# Editing a nanobody against a DsrE/DsrF-like protein

The target is a DsrE/DsrF-like family protein from Psittacicella, or possibly one domain of it.

Target sequence: MKLFIFRHSALSFQIQENLLRLEVYIQSLIASGQEPKEKVLVFVENLALPLVINQNVLEFSHQVRLVALKFQELIRKYNIEMICCSRSLLEWGYATEWVVLPEDKIGVHDLFNSEKYNIEQIFV

Starting nanobody, numbered sequentially rather than by an antibody scheme: EVQLVESGGGLVEAGGSLRLSCVASGLTSSLKIMAWFRQVPGQEREFVSHIALKSGATYYADSVKGRFTISRDNAKNAMYLQMNELKPDDTAVYYCAAPRNLGGPLLRESGYDFWGQGTQVTVSS

This is the structural model for those sequences.
Amino acid sequence: MKLFIFRHSALSFQIQENLLRLEVYIQSLIASGQEPKEKVLVFVENLALPLVINQNVLEFSHQVRLVALKFQELIRKYNIEMICCSRSLLEWGYATEWVVLPEDKIGVHDLFNSEKYNIEQIFV
Amino acid sequence: EVQLVESGGGLVEAGGSLRLSCVASGLTSSLKIMAWFRQVPGQEREFVSHIALKSGATYYADSVKGRFTISRDNAKNAMYLQMNELKPDDTAVYYCAAPRNLGGPLLRESGYDFWGQGTQVTVSS
């Protein structure tokens, strides 16, 4: 699988570039008849946490909200597995209930040591 | 710009209750979250609680869960902290705070830009 780590501010060029890489890779998988959910893993931490917060619970600025909603729709549309860093949530003061993910997708940091994911390349 | 003013501090016996108020003025329409911090002399400001102003969603430090209740009144640009079952360890100066922009560390004072002057809470044993 390819791992896409989102850790920069939602308004940063780094987030925009990483989101573009993710979109391009998903389209290449679809064009080759592969399932994106089997090839793509997304991990969200630190300054990128607004991307996974329920905007009805905590409303960020308009520009951040647009990026977060586009990001969340991309994940949902292609059924991409996404994991949120529980340590980041705690350090940044976001409740786990505010995250748009089920509880079992919150808190995993051992992605490289897990046989489940078999990570071959990382994008940040 | 935003100004924050706390009130309601005082002296209370252990087991007692107090209610703190924070009133915001200025460019308050941009505020999305407000928080309470507290400080003992010689220590850094410690997070107590915050509230998302639109939804009313709350977050508490473990040391105050079940005893303290944060609330807001958006019509008055006000935030409140109801403190019940007060302990001597709750003795501190309590500060109201708000970030200019969301996205920073909400459990740390570095995530906040606007601060009140503080109100003293003293809990006697």

Every structure and outcome here is computed, with each edit's effect inferred from a predicted complex rather than measured.

## Round 1: A52->F and K54->S

When A52->F and K54->S are introduced into the binder's CDR2, the predicted complex with the target is weaker. One edit swaps a methyl group for an aromatic ring, and the other removes a positive charge. Neither the starting design nor the variant can be placed reliably on the target, so we have no contacts to explain the drop. The starting design remains our parent sequence, the best so far and the one we edit next.

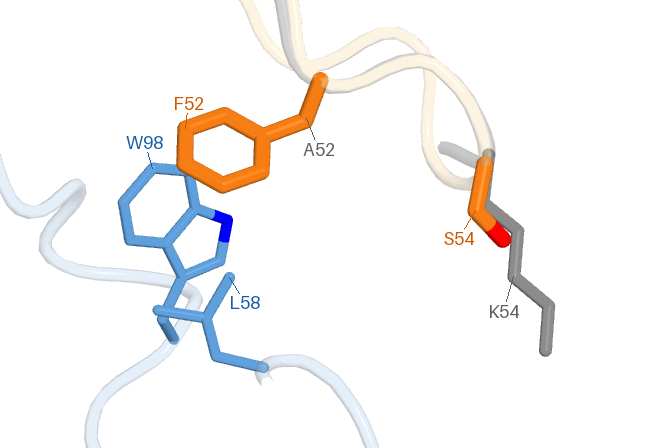
A52->F and K54->S near target L58 and W98, with the old binder laid onto the new pose, old side chains in gray, new ones in orange and target residues in blue. Only one of the repeated predictions is pictured each time, with dashes for its possible hydrogen bonds; the text follows the consensus of the predictions, so the two can differ.

## Round 2: L102->F and L106->Y

With L102->F and L106->Y in CDR3, the variant's predicted binding underperforms the parent sequence. Both leucines become larger, flatter aromatic residues. The binder still has no dependable position on the target, so we cannot tell which ring, if either, is unwelcome. Both leucines stay.

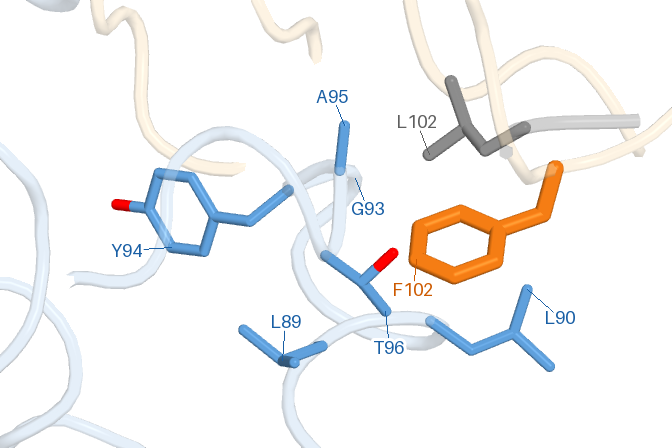
L102->F beside target L89, L90 and G93 through T96, with the old binder laid onto the new pose.

## Round 3: A52->R and S55->K

The variant with A52->R and S55->K is predicted to be affinity-lowering. Here two small CDR2 residues become long and positively charged. Such side chains are costly to bury without a partner, but with the placement uncertain both before and after, we cannot say that this is the cause. We keep neither edit.

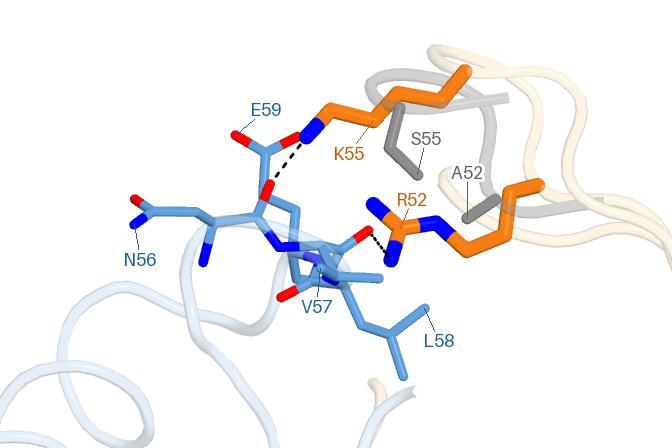
A52->R and S55->K with target N56, V57, L58 and E59.

## Round 4: P105->L

In terms of predicted binding, P105->L makes the binder inferior to the parent sequence. Proline restricts the backbone, and leucine lifts that restriction while adding bulk to CDR3. Perhaps the loop benefits from being stiff here, though neither model offers contacts we can trust. The proline stays.

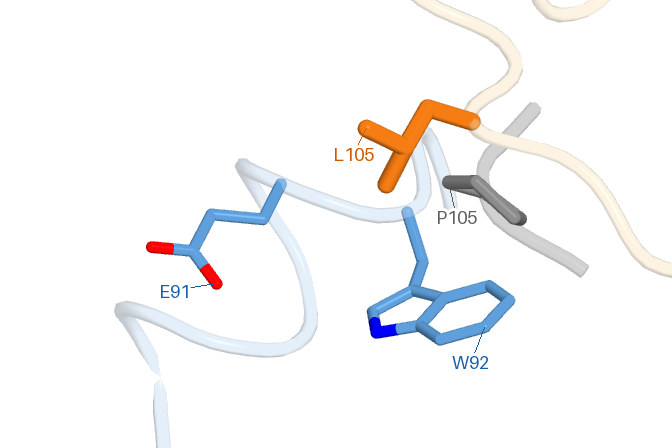
P105->L next to target E91 and W92.

## Round 5: S55->F and L106->Q

When we introduce S55->F in CDR2 and L106->Q in CDR3, the modelled complex is weaker. The first edit turns a small polar residue into a large hydrophobic one, and the second makes a hydrophobic residue polar. The binder again fails to settle on a site, which leaves the loss unexplained. We continue from the starting design.

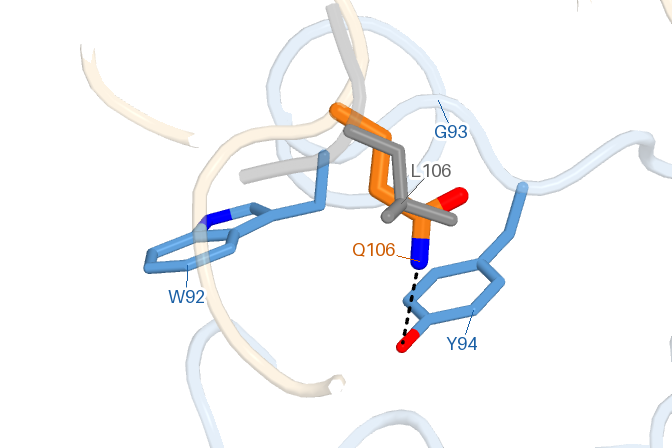
L106->Q alongside target W92, G93 and Y94.

## Round 6: G104->D

The G104->D variant outperforms the parent sequence in predicted binding. With glycine at this CDR3 position the binder has no convincing placement, and with aspartate it acquires one.

Yet binder D104 only grazes target W92, which hardly accounts for the gain. Glycine allows more backbone conformations than any other residue, so a reasonable inference is that aspartate steers CDR3 toward a shape that presents its neighbours to the target. We carry G104->D forward into the new parent sequence.

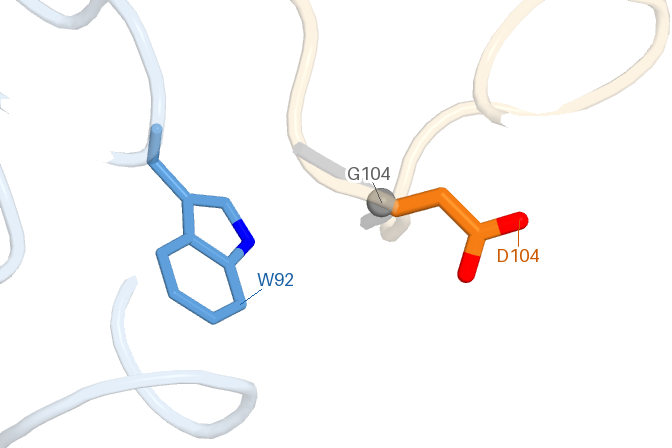
G104->D beside target W92.

## Round 7: L102->G

Variant L102->G is predicted to be strongly affinity-lowering. In the parent sequence, this CDR3 leucine rests against L58 and F60, hydrophobic residues in a target loop. With glycine, the binder loses its reliable placement altogether.

Leucine suits such a patch because it shields nonpolar surface from water. Glycine offers no side chain and also loosens the loop, and both effects may contribute. We keep L102.

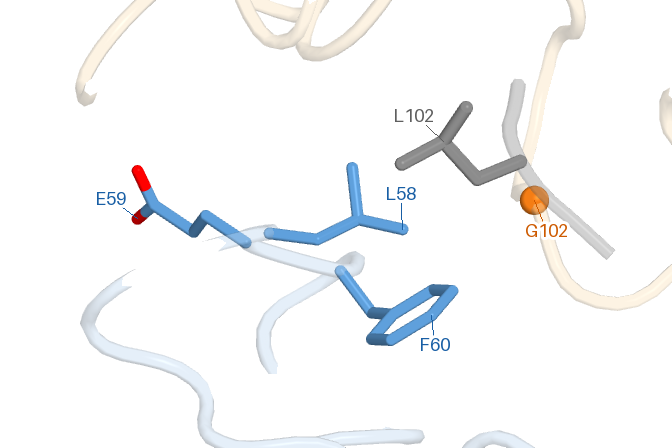
L102->G facing target L58, E59 and F60.

## Round 8: P105->I

As far as binding goes, P105->I presumably leaves the binder far inferior to the parent sequence. The binder's proline lies against W92, in a helix of the target, while the isoleucine variant has no trustworthy docking position.

Leucine also fared worse here in round 4, so being hydrophobic appears not to be enough. Proline's compact ring fits well against aromatic side chains and fixes the local backbone, and the loop may need both properties. P105 stays.

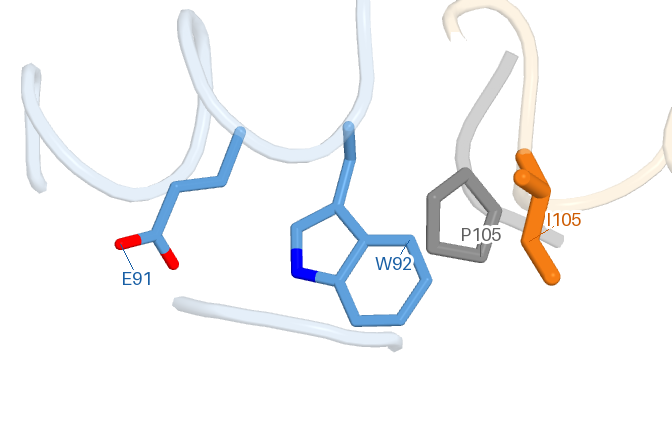
P105->I with target E91 and W92.

## Round 9: G103->R and L107->Q

When G103->R and L107->Q enter CDR3 together, the predicted complex is about as tight as before. Binder G103 makes a hydrogen bond from its backbone to target W92, whereas arginine just brushes target L47 and W92. Binder L107 leans on target E91 and G93. Glutamine keeps the contact with G93 and forms a hydrogen bond to the backbone of target L90.

The new bond may offset what is lost, or both edits may simply be mild; the pair cannot tell us which. With no clear gain, the parent sequence is unchanged.

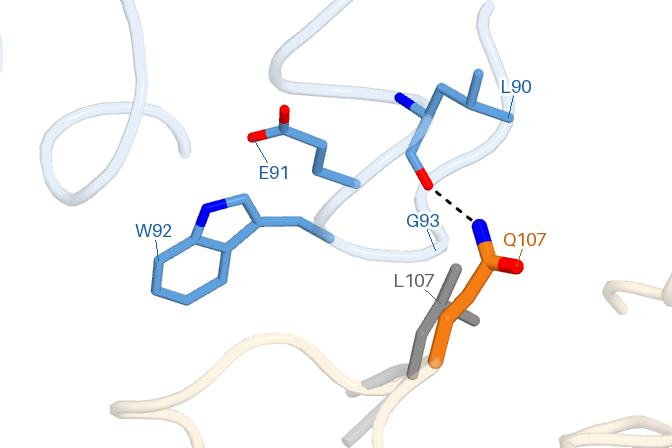
L107->Q among target L90, E91, W92 and G93.

## Round 10: H50->A and L102->S

Predicted binding of the variant with H50->A and L102->S falls far short of the parent sequence. H50, in the binder's CDR2, hydrogen-bonds to the backbone of target G93 and sits against target W98, while binder L102 covers target L58 and F60. After the edits, the complex can no longer be modelled with confidence.

Alanine cannot supply histidine's side-chain hydrogen bond, and serine is small and polar for a hydrophobic patch. Since removing the L102 side chain is very costly by itself in round 7, we cannot say how much H50 adds. Both edits are dropped.

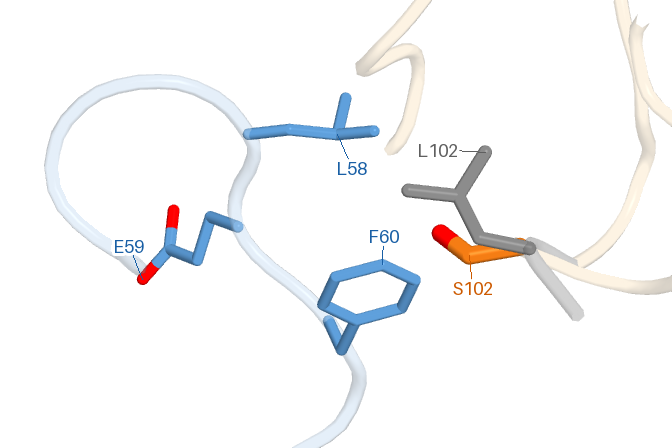
L102->S near target L58, E59 and F60, with the variant laid onto the earlier design's pose.

## Round 11: L106->A

The prediction marks L106->A as sharply affinity-lowering. This CDR3 leucine makes a backbone-to-backbone hydrogen bond with target W92, and it nestles against target Y94. The alanine variant finds no secure position on the target.

Alanine has the same backbone groups, so the side chain is the likely difference. Leucine may hold the loop where that bond can form. The tyrosine and glutamine tried earlier come with other edits and no usable structure, so they tell us little more. We retain L106.

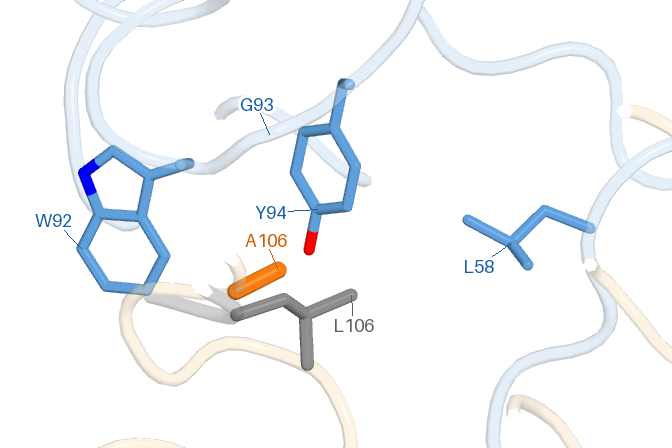
L106->A with target L58, W92, G93 and Y94.

## Round 12: Y59->F

For binding the target, Y59->F presumably makes the binder superior to the parent sequence. The CDR2 tyrosine lies across target G93, Y94 and A95 and reaches W98. Phenylalanine stays on G93, Y94 and A95 but no longer contacts W98.

The only chemical change is the loss of a hydroxyl that makes no evident hydrogen bond to the target. Removing it may spare the cost of partly burying a polar group, although the contacts alone do not explain the gain. Y59->F joins G104->D in the parent sequence.

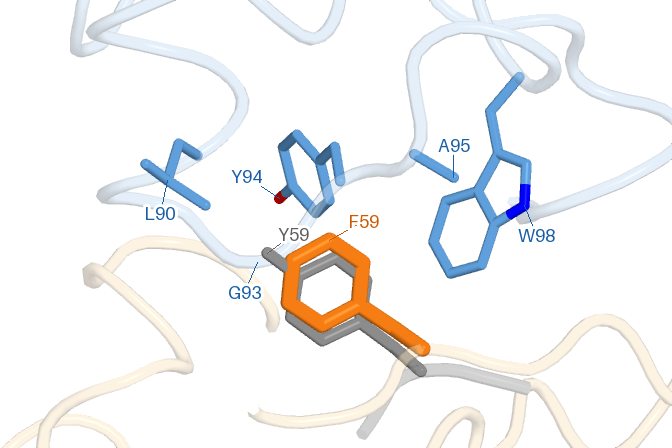
Y59->F against target L90, G93, Y94, A95 and W98.

## Round 13: S55->T

When S55->T is introduced, the computed complex is much weaker. This is striking, because serine and threonine at this CDR2 position both touch target V57 and hydrogen-bond to its backbone. Elsewhere, binder H50 trades its packing against target G93 for W98, and binder L106 regains a contact with target Y94.

These shifts do not explain so large a drop. Threonine's extra methyl may nudge the loop out of its preferred arrangement. A need for a small residue would also fit the lysine and phenylalanine variants, though those carry other edits. We keep S55.

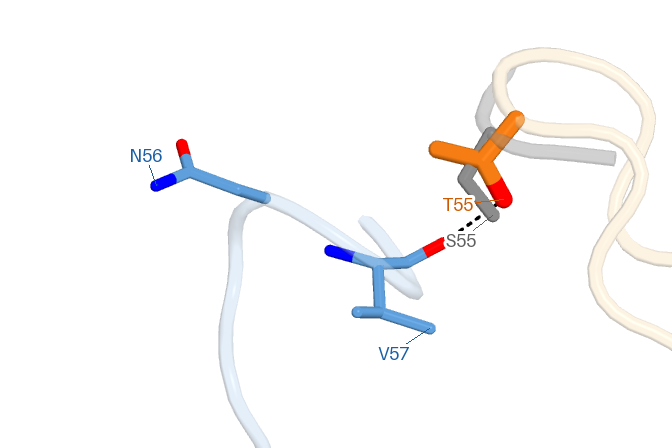
S55->T beside target N56 and V57.

## Round 14: L102->M and D104->W

The variant with L102->M and D104->W greatly underperforms the parent sequence in predicted binding. Beforehand, binder L102 meets target L58 and F60, and binder D104 skims target W92. Afterward, the binder's placement is uncertain.

Methionine is hydrophobic but more flexible than leucine, and tryptophan puts a bulky ring where aspartate may be shaping CDR3. Either edit could be responsible, and we adopt neither.

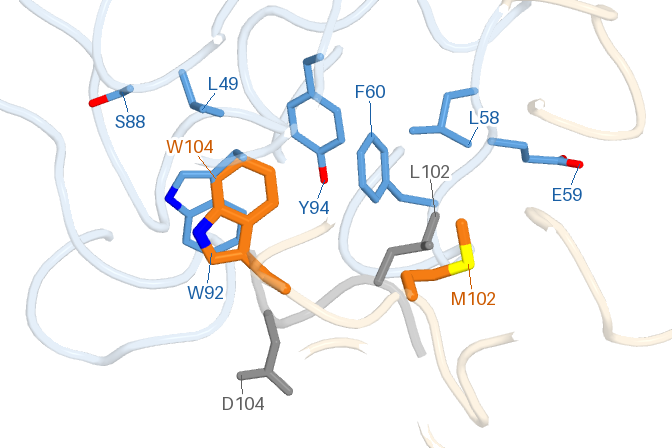
L102->M and D104->W amid target L49, L58, E59, F60, S88, W92 and Y94, with the variant laid onto the earlier design's pose.

## Round 15: A52->V and T58->I

The variant combining A52->V and T58->I in CDR2 is predicted to be affinity-enhancing. Binder A52 only just reaches target V57 and L58, whereas valine fits against target L58 and W98. At binder position 58, threonine and isoleucine both make only a glancing contact with target W98. Meanwhile, K32 in the binder's CDR1 exchanges its salt bridge with target E59 for a hydrogen bond to that residue's backbone, and binder L107 leaves target G93.

Valine plausibly fills a small hydrophobic gap, for which the earlier phenylalanine and arginine may be too large. All of these edits come in pairs, however, so we cannot credit valine alone. Both edits are carried forward.

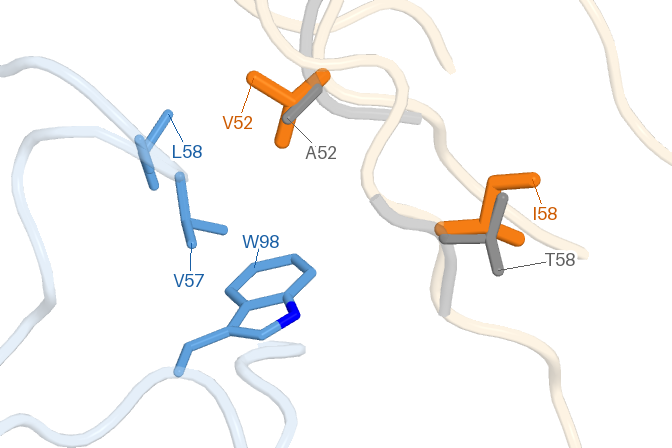
A52->V and T58->I with target V57, L58 and W98.

## What this target wants from a binder

The best design carries A52->V, T58->I, Y59->F and G104->D. Its predicted binding is far better than that of the start, although the modelled interface is only moderately confident.

Final sequence: EVQLVESGGGLVEAGGSLRLSCVASGLTSSLKIMAWFRQVPGQEREFVSHIVLKSGAIFYADSVKGRFTISRDNAKNAMYLQMNELKPDDTAVYYCAAPRNLGDPLLRESGYDFWGQGTQVTVSS

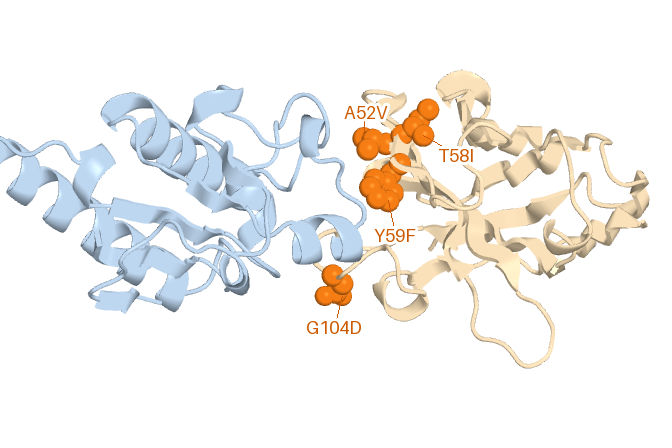
The whole final complex, with the target in pale blue, the binder in pale orange and the side chains that differ from the start as orange spheres.

Along the target loop from V57 to F60, the predictions favor moderately sized hydrophobic side chains bordered by polar ones. Binder L102 covers target L58 and F60, binder I33 also meets L58, and binder V52 spans L58 and W98. The small binder S55 hydrogen-bonds to the backbone of target V57. At target E59, binder K54 forms a salt bridge and binder K32 bonds to the backbone.

Along target L90 to W98, the predictions favor close packing and hydrogen bonds involving the backbone. Binder F59 lays a plain aromatic ring over target G93, Y94 and A95, binder H50 bonds to the backbone of G93, and binder A57 sits against W98. In CDR3, G103 bonds to target W92 and P105 rests against it, while L106 and L107 pair their backbones with that of target E91. Aspartate is preferred to glycine at binder position 104, apparently for loop shape.

The predictions argue against stripping the side chain from binder L102 or L106, replacing P105 with a branched hydrophobic residue, or enlarging S55 by even a methyl group. Binder positions 103 and 107 look more forgiving, at least for the pair of edits tried there.